Designing a minibinder against a Rhodothermales DUF1440 protein

The target is a DUF1440 domain-containing protein from Rhodothermales.

Target sequence: MSSSNPSAHLQPSIWKGALAGLIGGLVGTVVKSQAEPILQNLGERWFPPTHAQKERPGADVQGHPDRMPPSYMAQGATDLVGVTLSRDEKLEAQNAIHWTFGTSAGVAYGVLAEVTDAEVGFGIPAAAALFAATHGTTLPAAGLQASPRDMPTAWWVWEFGSHLVYGLTVDLVRRGVRTALG

Starting binder sequence: DDDDDDDDRATKILIILLLSLAIPGVVFTTVLRILNGGSFEDIAEAVSDFVKRSIEVMVEVVRARRRRRRR

Modelled complex:
Amino acid sequence: MSSSNPSAHLQPSIWKGALAGLIGGLVGTVVKSQAEPILQNLGERWFPPTHAQKERPGADVQGHPDRMPPSYMAQGATDLVGVTLSRDEKLEAQNAIHWTFGTSAGVAYGVLAEVTDAEVGFGIPAAAALFAATHGTTLPAAGLQASPRDMPTAWWVWEFGSHLVYGLTVDLVRRGVRTALG
Amino acid sequence: DDDDDDDDRATKILIILLLSLAIPGVVFTTVLRILNGGSFEDIAEAVSDFVKRSIEVMVEVVRARRRRRRR
Repeated sequence: MSSSNPSAHLQPSIWKGALAGLIGGLVGTVVKSQAEPILQNLGERWFPPTHAQKERPGADVQGHPDRMPPSYMAQGATDLVGVTLSRDEKLEAQNAIHWTFGTSAGVAYGVLAEVTDAEVGFGIPAAAALFAATHGTTLPAAGLQASPRDMPTAWWVWEFGSHLVYGLTVDLVRRGVRTALG
Repeated sequence: DDDDDDDDRATKILIILLLSLAIPGVVFTTVLRILNGGSFEDIAEAVSDFVKRSIEVMVEVVRARRRRRRR
């Protein structure tokens, strides 16, 4: 008992935070992938977009998946070396980008939760910040997505909403794994 | 002909792998600047620099592979 210090299990640990965040990010990516089409269907039922709105880059994940930012990112990278991706190749690359981003964002959140108050709000504020940093700023600035100002209300329901689902999932899973790690 | 098709497929795989590795790099760069108290502008600059360097690496890796394969 004297060598067992309970506060040692509560001390920050980059490796335990990273591992818990990795598992959280994996599960969060799965859950987000399942929630996103449901949220799109719901959002478009309540806030129907116009045809022109759905043609915008990033505005229709189910109808124009090859116009989502990861698909444009992959084609842009291969254009630099003179190679063209087929539609199916773009979607496979998009899936790879989606998984690597979802897992690495989870790792980052797990690390930040160890050494900051980032975990306050069960991942929701962190997810909102992530959305703002990607879909809100960098993706439109890089030409990979239309401006959020031009997006239909439904897009906010499914793109923003799915990020909140992701963030909540990551934090809840991270908390469970981190507790198990001690 | 077959060599050209193999080169295109290998190039696609290499680019996707390098892009997939660059994603964690962007995330890591962002985290480090947040932990150091960086402003939004500091983070954006660091990420932009990392992206530019990643593109240069992607192009050079592809060029180097094409030189080696043609030997």

All structures and outcomes described here are computed predictions, and none has been checked by experiment.

1. What does P24A+V27F, in the first helix, do to the starting binder? Predicted affinity is much higher, and this design becomes the parent sequence. The binder's Val27 touches target Phe101 and Ser104; Phe27 keeps both and extends to Ala105, Ala108 and Leu130. Binder Pro24 rests on target Ser104, whereas Ala24 only grazes it and Thr100. The ring probably covers more nonpolar surface, and removing proline may steady the helix, but this design cannot separate the two effects.

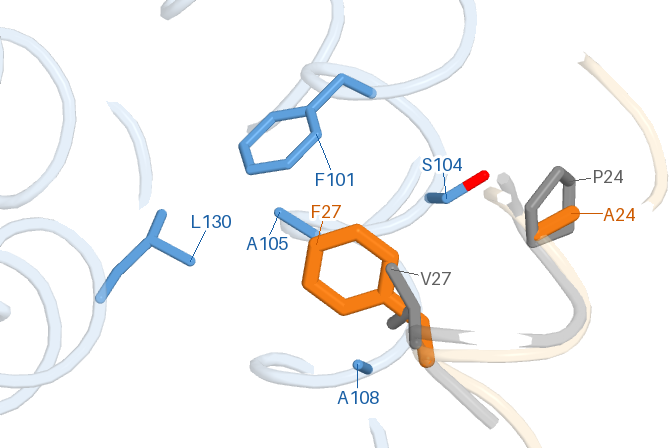
V27F and P24A near target Phe101, Ser104, Ala105, Ala108 and Leu130, with old side chains in gray, new ones in orange and target residues in blue. In every panel, a dashed line is a polar contact in that particular model; the text goes by what most predictions agree on, which may be fewer bonds.

2. How does I16S+R66W, with a substitution in each helix, compare with the parent sequence? It is predicted to bind far more weakly and is discarded. In the parent, binder Ile16 meets target Ala74 and Ala93, and binder Arg66 hydrogen-bonds to the backbone of target Val81. The variant cannot be placed reliably, so its contacts are unknown. Serine would offer less nonpolar surface, and tryptophan may be unable to reproduce the hydrogen bond.

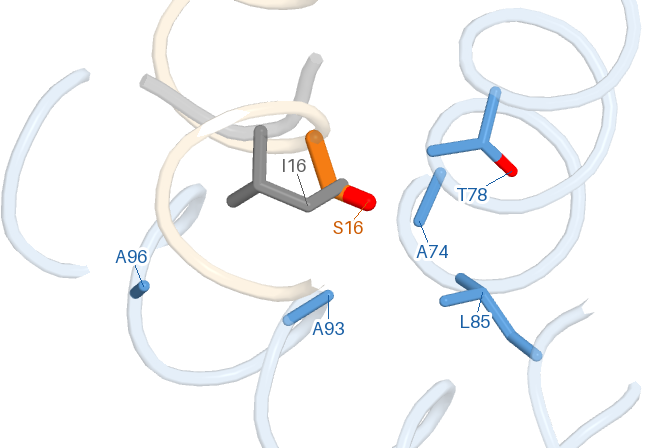
I16S with target Ala74, Thr78, Leu85, Ala93 and Ala96.

3. What follows from L19R+I55A? The modelled interaction gets much weaker, so the parent sequence stays. Leu19, in the binder's first helix, lies against target Met73 and Ile97, while Ile55, in its second, only brushes target Leu80. No dependable arrangement emerges for the variant. Putting a charge among hydrophobic side chains is the likelier problem, though shortening binder residue 55 may contribute.

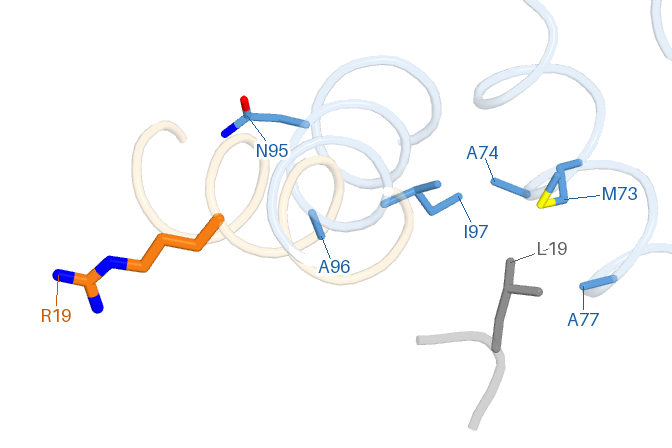
L19R, laid onto the parent's pose, near target Met73, Ala74, Ala77 and Ile97.

4. How does the first helix take K12P+I23V? The pair is predicted to be severely damaging and is dropped. Binder Lys12 lies along target Val83 and Leu85 and forms a salt bridge with Glu89; binder Ile23 contacts target Ile97, Thr100 and Phe101. Where the variant sits is uncertain. Proline removes the charge and could distort the helix, while the shorter valine may loosen the packing.

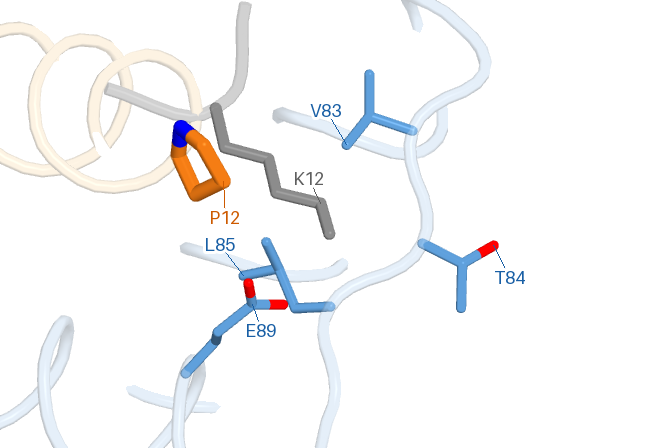
K12P beside target Val83, Thr84, Leu85 and Glu89.

5. Does I15L+L19K raise or lower predicted affinity? It is far lower, and neither substitution is kept. The parent's Ile15 nestles against target Ala77, Thr78 and Val81, but the variant has no trustworthy binding geometry. Leucine alters shape while remaining nonpolar, so suspicion falls more on binder Lys19, which would bring a charge toward target Met73 and Ile97.

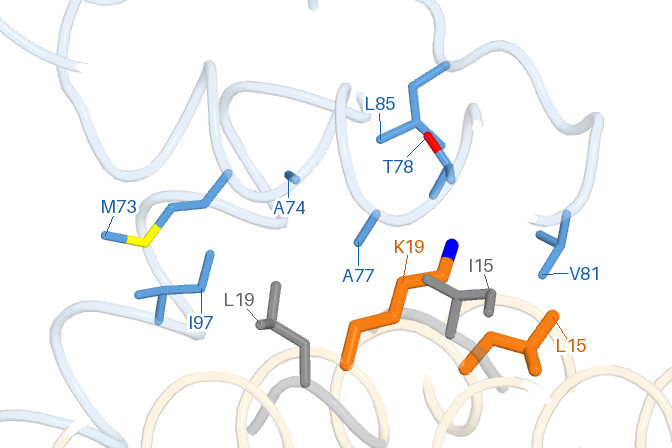
L19K and I15L with target Met73, Ala77, Thr78, Val81 and Ile97.

6. What happens with L19K+A24D? The design is far inferior by the score and is set aside. Both substitutions add charge to the binder's first helix, one by target Met73 and Ile97, the other by target Thr100 and Ser104. The complex is too uncertain to show new contacts, but burying either charge would plausibly be costly.

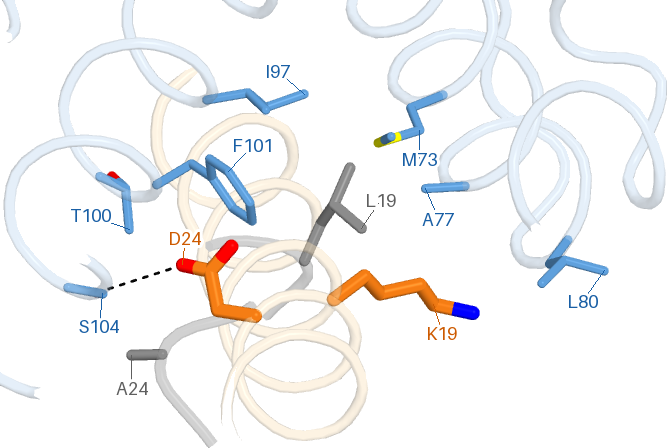
L19K and A24D near target Met73, Ile97, Thr100, Phe101 and Ser104.

7. What is the effect of I16V+I55M? The pair is predicted to be tolerated, with no clear gain, so the parent sequence is retained. Binder Val16 keeps the contact with target Ala93 but loses Ala74, and binder Met55 skims target Leu80 just as isoleucine does. Both positions appear to allow some variation among nonpolar side chains.

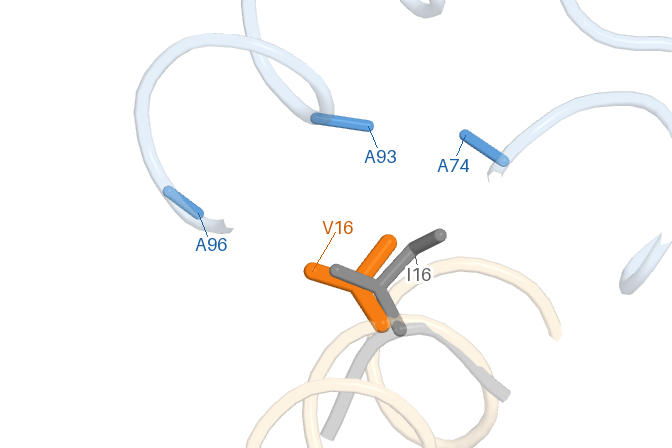
I16V with target Ala74, Ala93 and Ala96.

8. How does F27V+L35V, in the first helix, fare? It is predicted to bind much more weakly and is not carried forward. Binder Val27 still touches target Phe101 and Ser104 but gives up Ala105, Ala108 and Leu130. Binder residue 35 shifts from target Leu112 to Val115, and binder Ile23 loses target Thr100 while gaining Met73. The missing ring is the likeliest cause, although the substitution at 35 may share responsibility.

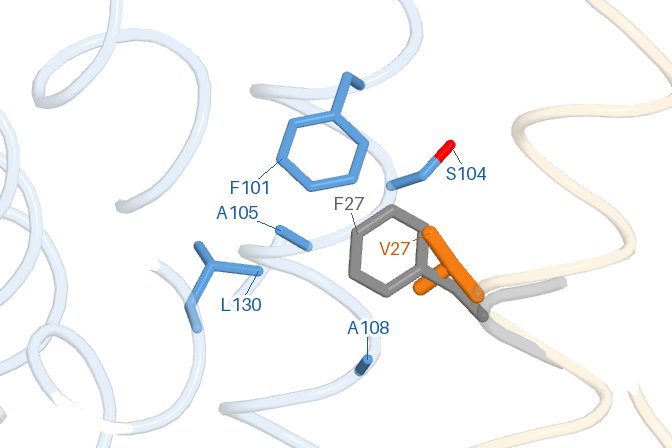
F27V with target Phe101, Ser104, Ala105, Ala108 and Leu130.

9. What does I23V+V62M do to the modelled interaction? It gets far weaker, leaving the parent sequence in place. Before the change, binder Ile23 sits against target Ile97, Thr100 and Phe101, and Val62, in the binder's second helix, meets target Val81. Afterward no reliable placement is found. Valine may underfill the first site, or methionine may crowd the second.

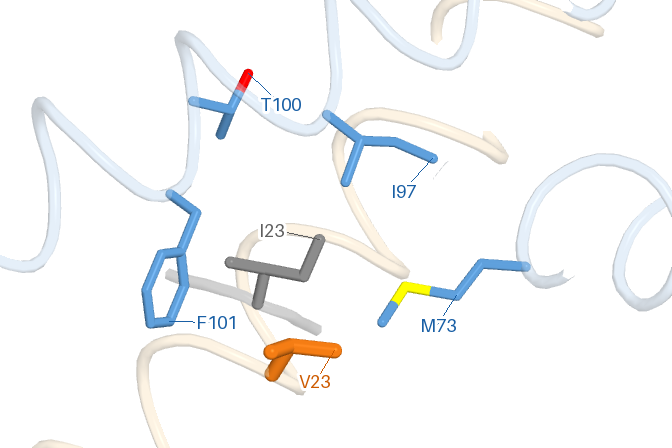
I23V near target Met73, Ile97, Thr100 and Phe101.

10. Where does S20L+L35I, in the first helix, stand against the parent? It is predicted to bind more tightly and becomes the new parent sequence. Binder Ser20 touches only target Thr100, whereas Leu20 also reaches Ala96 and Ile97. Binder residue 35 trades target Leu112 for Val115, and binder Lys12 gains a hydrogen bond to the backbone of target Thr84. Filling nonpolar space beside a formerly small, polar residue plausibly explains the gain, but neither substitution is tested alone.

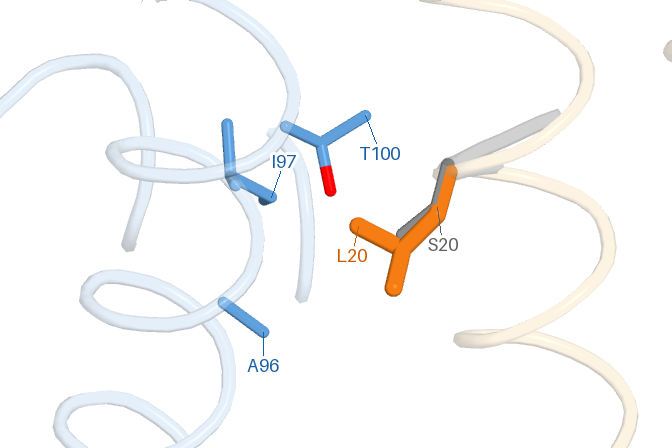
S20L with target Ala96, Ile97 and Thr100.

11. What comes of D8T+V57T? Predicted affinity is about the same, and the parent sequence stands. Whether aspartate or threonine, residue 8 in the binder's first helix makes only glancing contact with target Val83. Residue 57, in its second helix, has no lasting target contact in either form. Both seem too peripheral for these substitutions to matter.

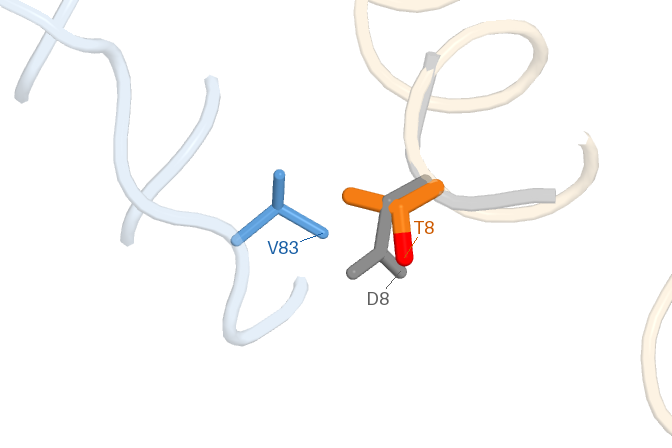
D8T beside target Val83.

12. How does the binder respond to I15V+E41G? The design is roughly level by the score and is not adopted. Binder Val15 preserves isoleucine's contacts with target Ala77, Thr78 and Val81, suggesting that a smaller branched, nonpolar side chain suffices. Residue 41, in the binder's second helix, makes no consistent contact with the target before or after.

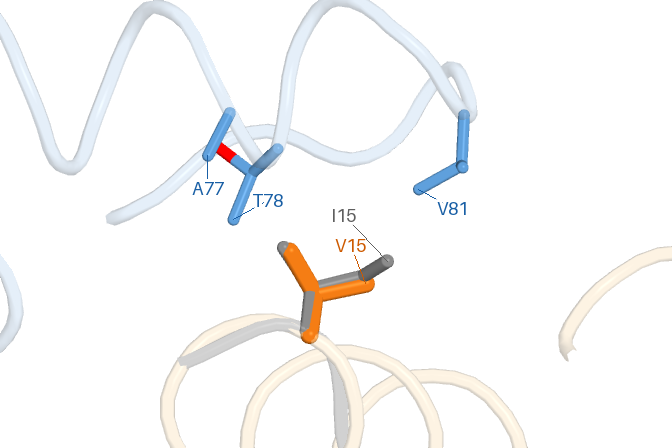
I15V with target Ala77, Thr78 and Val81.

13. What results from V31L+M58F, which enlarges a side chain in each helix? The modelled interaction gets weaker, and the pair is dropped. Binder Leu31 touches target Ala108, Val111 and Leu112, as valine does. Binder Phe58 settles against target Ala77 and Leu80, where methionine only grazes Leu80 and Val81. However, binder Thr11, Phe27 and Ile55 lose target Val83, Ala108 and Leu80, respectively. The added bulk may disturb the fit elsewhere.

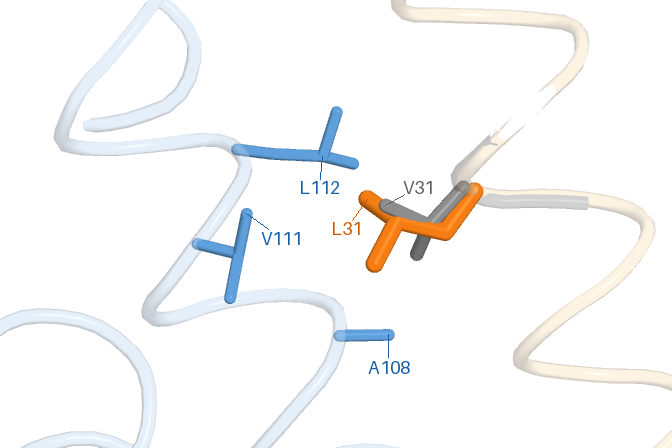
V31L with target Ala108, Val111 and Leu112.

14. What is predicted for I15E+I23M? Predicted affinity is much lower, so the parent sequence remains. With no credible placement for the variant, the explanation rests on the parent's contacts. Binder Glu15 would bring a negative charge to the largely nonpolar patch of target Ala77, Thr78 and Val81. Binder Met23 may also fit target Ile97, Thr100 and Phe101 less well than isoleucine.

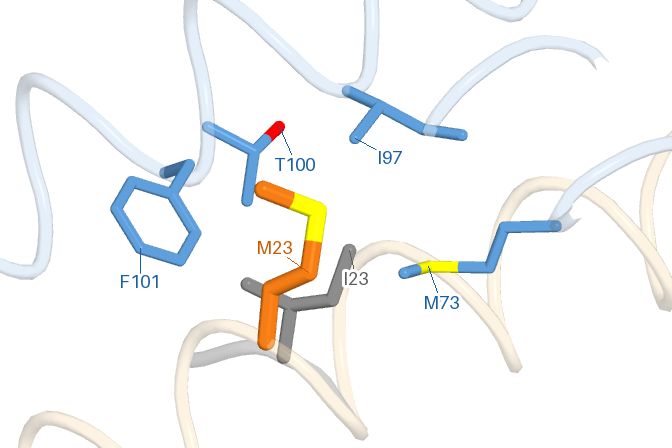
I23M, laid onto the parent's pose, with target Met73, Ile97, Thr100 and Phe101.

15. How does I23M+F27V compare with the parent sequence? It is far inferior by the score and is discarded. Binder Met23 keeps target Ile97 and Phe101 but exchanges Thr100 for Met73. Binder Val27 falls short of target Ala105, Ala108 and Leu130, as in design 8. The repeated loss supports a role for the ring, though methionine may carry its own cost.

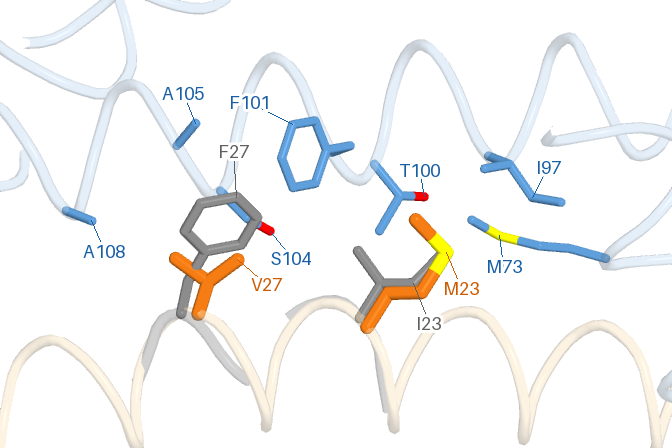
F27V and I23M near target Met73, Ile97, Thr100, Phe101, Ala105 and Ala108.

16. What does I15K+F27M bring about? The combination is predicted to be highly damaging and is not kept. The variant's position on the target is unresolved. Binder Lys15 would place a charge where isoleucine meets target Ala77 and Val81, and binder Met27, though nonpolar, lacks the broad, rigid face that phenylalanine offers target Phe101 and Leu130. Either could account for the loss.

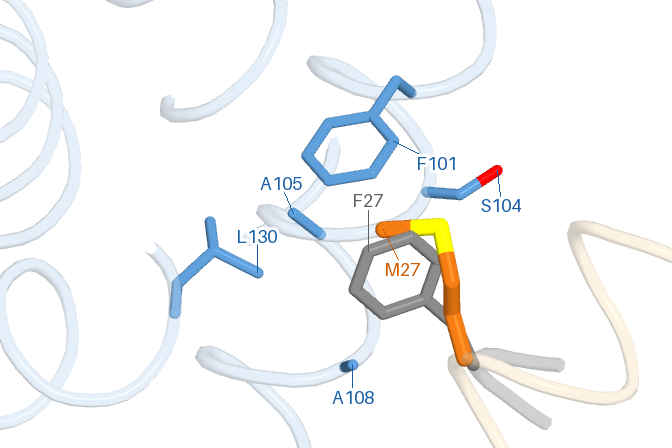
F27M, laid onto the parent's pose, with target Phe101, Ser104, Ala105, Ala108 and Leu130.

17. How does L19V+I23M perform? It is predicted to bind far more weakly, and the parent sequence is unchanged. Binder Val19 retains target Met73 but loses Ile97, while binder Met23 keeps all of isoleucine's partners and adds target Met73. Binder Thr11 and Ile55 also part from target Val83 and Leu80. Valine may be too short, and flexible methionine may pack less effectively despite its reach.

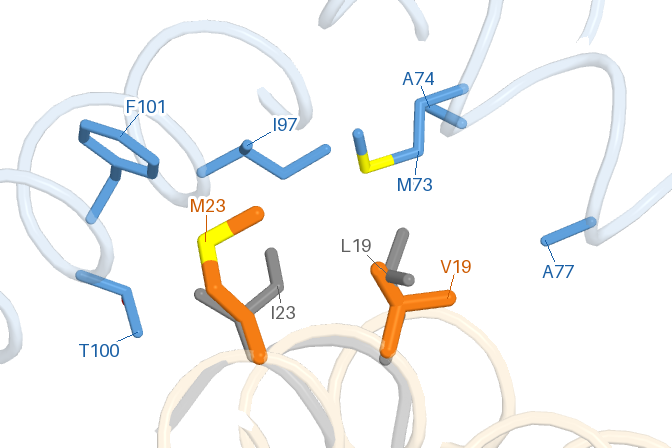
I23M and L19V near target Met73, Ile97, Thr100 and Phe101.

18. Which way does L20I+F27Q move predicted affinity? It is lower, and the substitutions are not adopted. Binder Ile20 keeps target Thr100 but loses Ala96 and Ile97. Binder Gln27 touches target Ser104 and Ala105 while losing Phe101, Ala108 and Leu130. Both positions give up nonpolar contact, probably because isoleucine branches closer to the backbone than leucine and a polar amide is a poor stand-in for a ring.

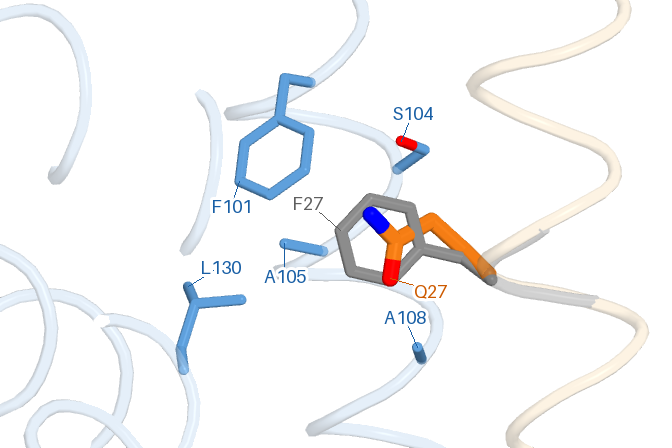
F27Q with target Phe101, Ser104, Ala105, Ala108 and Leu130.

The best overall is design 10, which carries S20L+P24A+V27F+L35I relative to the start. Its predicted affinity is much higher than the starting binder's, and its interface is modelled with confidence.

Final binder sequence: DDDDDDDDRATKILIILLLLLAIAGVFFTTVLRIINGGSFEDIAEAVSDFVKRSIEVMVEVVRARRRRRRR

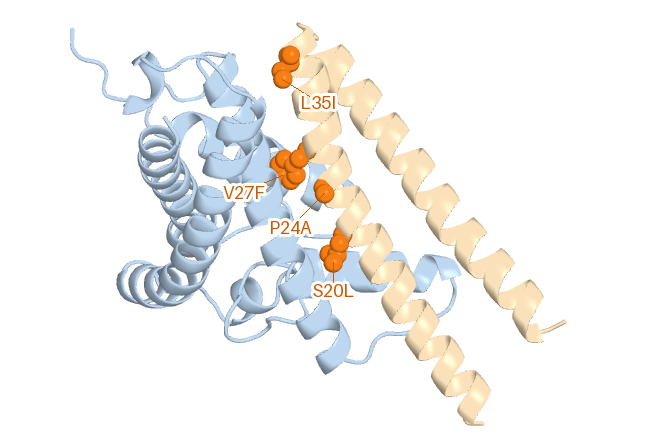
The whole final complex, with the target in pale blue, the binder in pale orange and the side chains that differ from the start as orange spheres.

The predictions favor a binder whose first helix presents a long, closely fitted hydrophobic face. At its center, binder Leu19, Leu20 and Ile23 gather around target Ile97, and the aromatic binder Phe27 spans target Phe101, Ser104, Ala105, Ala108 and Leu130, with alanine at binder position 24. Binder positions 15 and 16 accept isoleucine or valine, while binder Val31, Ile34 and Ile35 continue the nonpolar face toward target Leu112 and Val115. The second helix adds Ile55 and Val62 against target Leu80 and Val81. Polar links lie at one end, where binder Lys12 pairs with target Glu89 and binder Arg66 bonds to the backbone of target Val81.

The predictions disfavor designs with a charge at binder positions 15, 19 or 24, proline at 12, or a replacement for Ile23 or Phe27. They also go against serine at 16 combined with tryptophan at 66, and extra bulk at 31 and 58 together. Because every substitution is tested with a partner, these individual preferences are inferences, but together they suggest that the center of this site needs matching side-chain shape as well as hydrophobicity.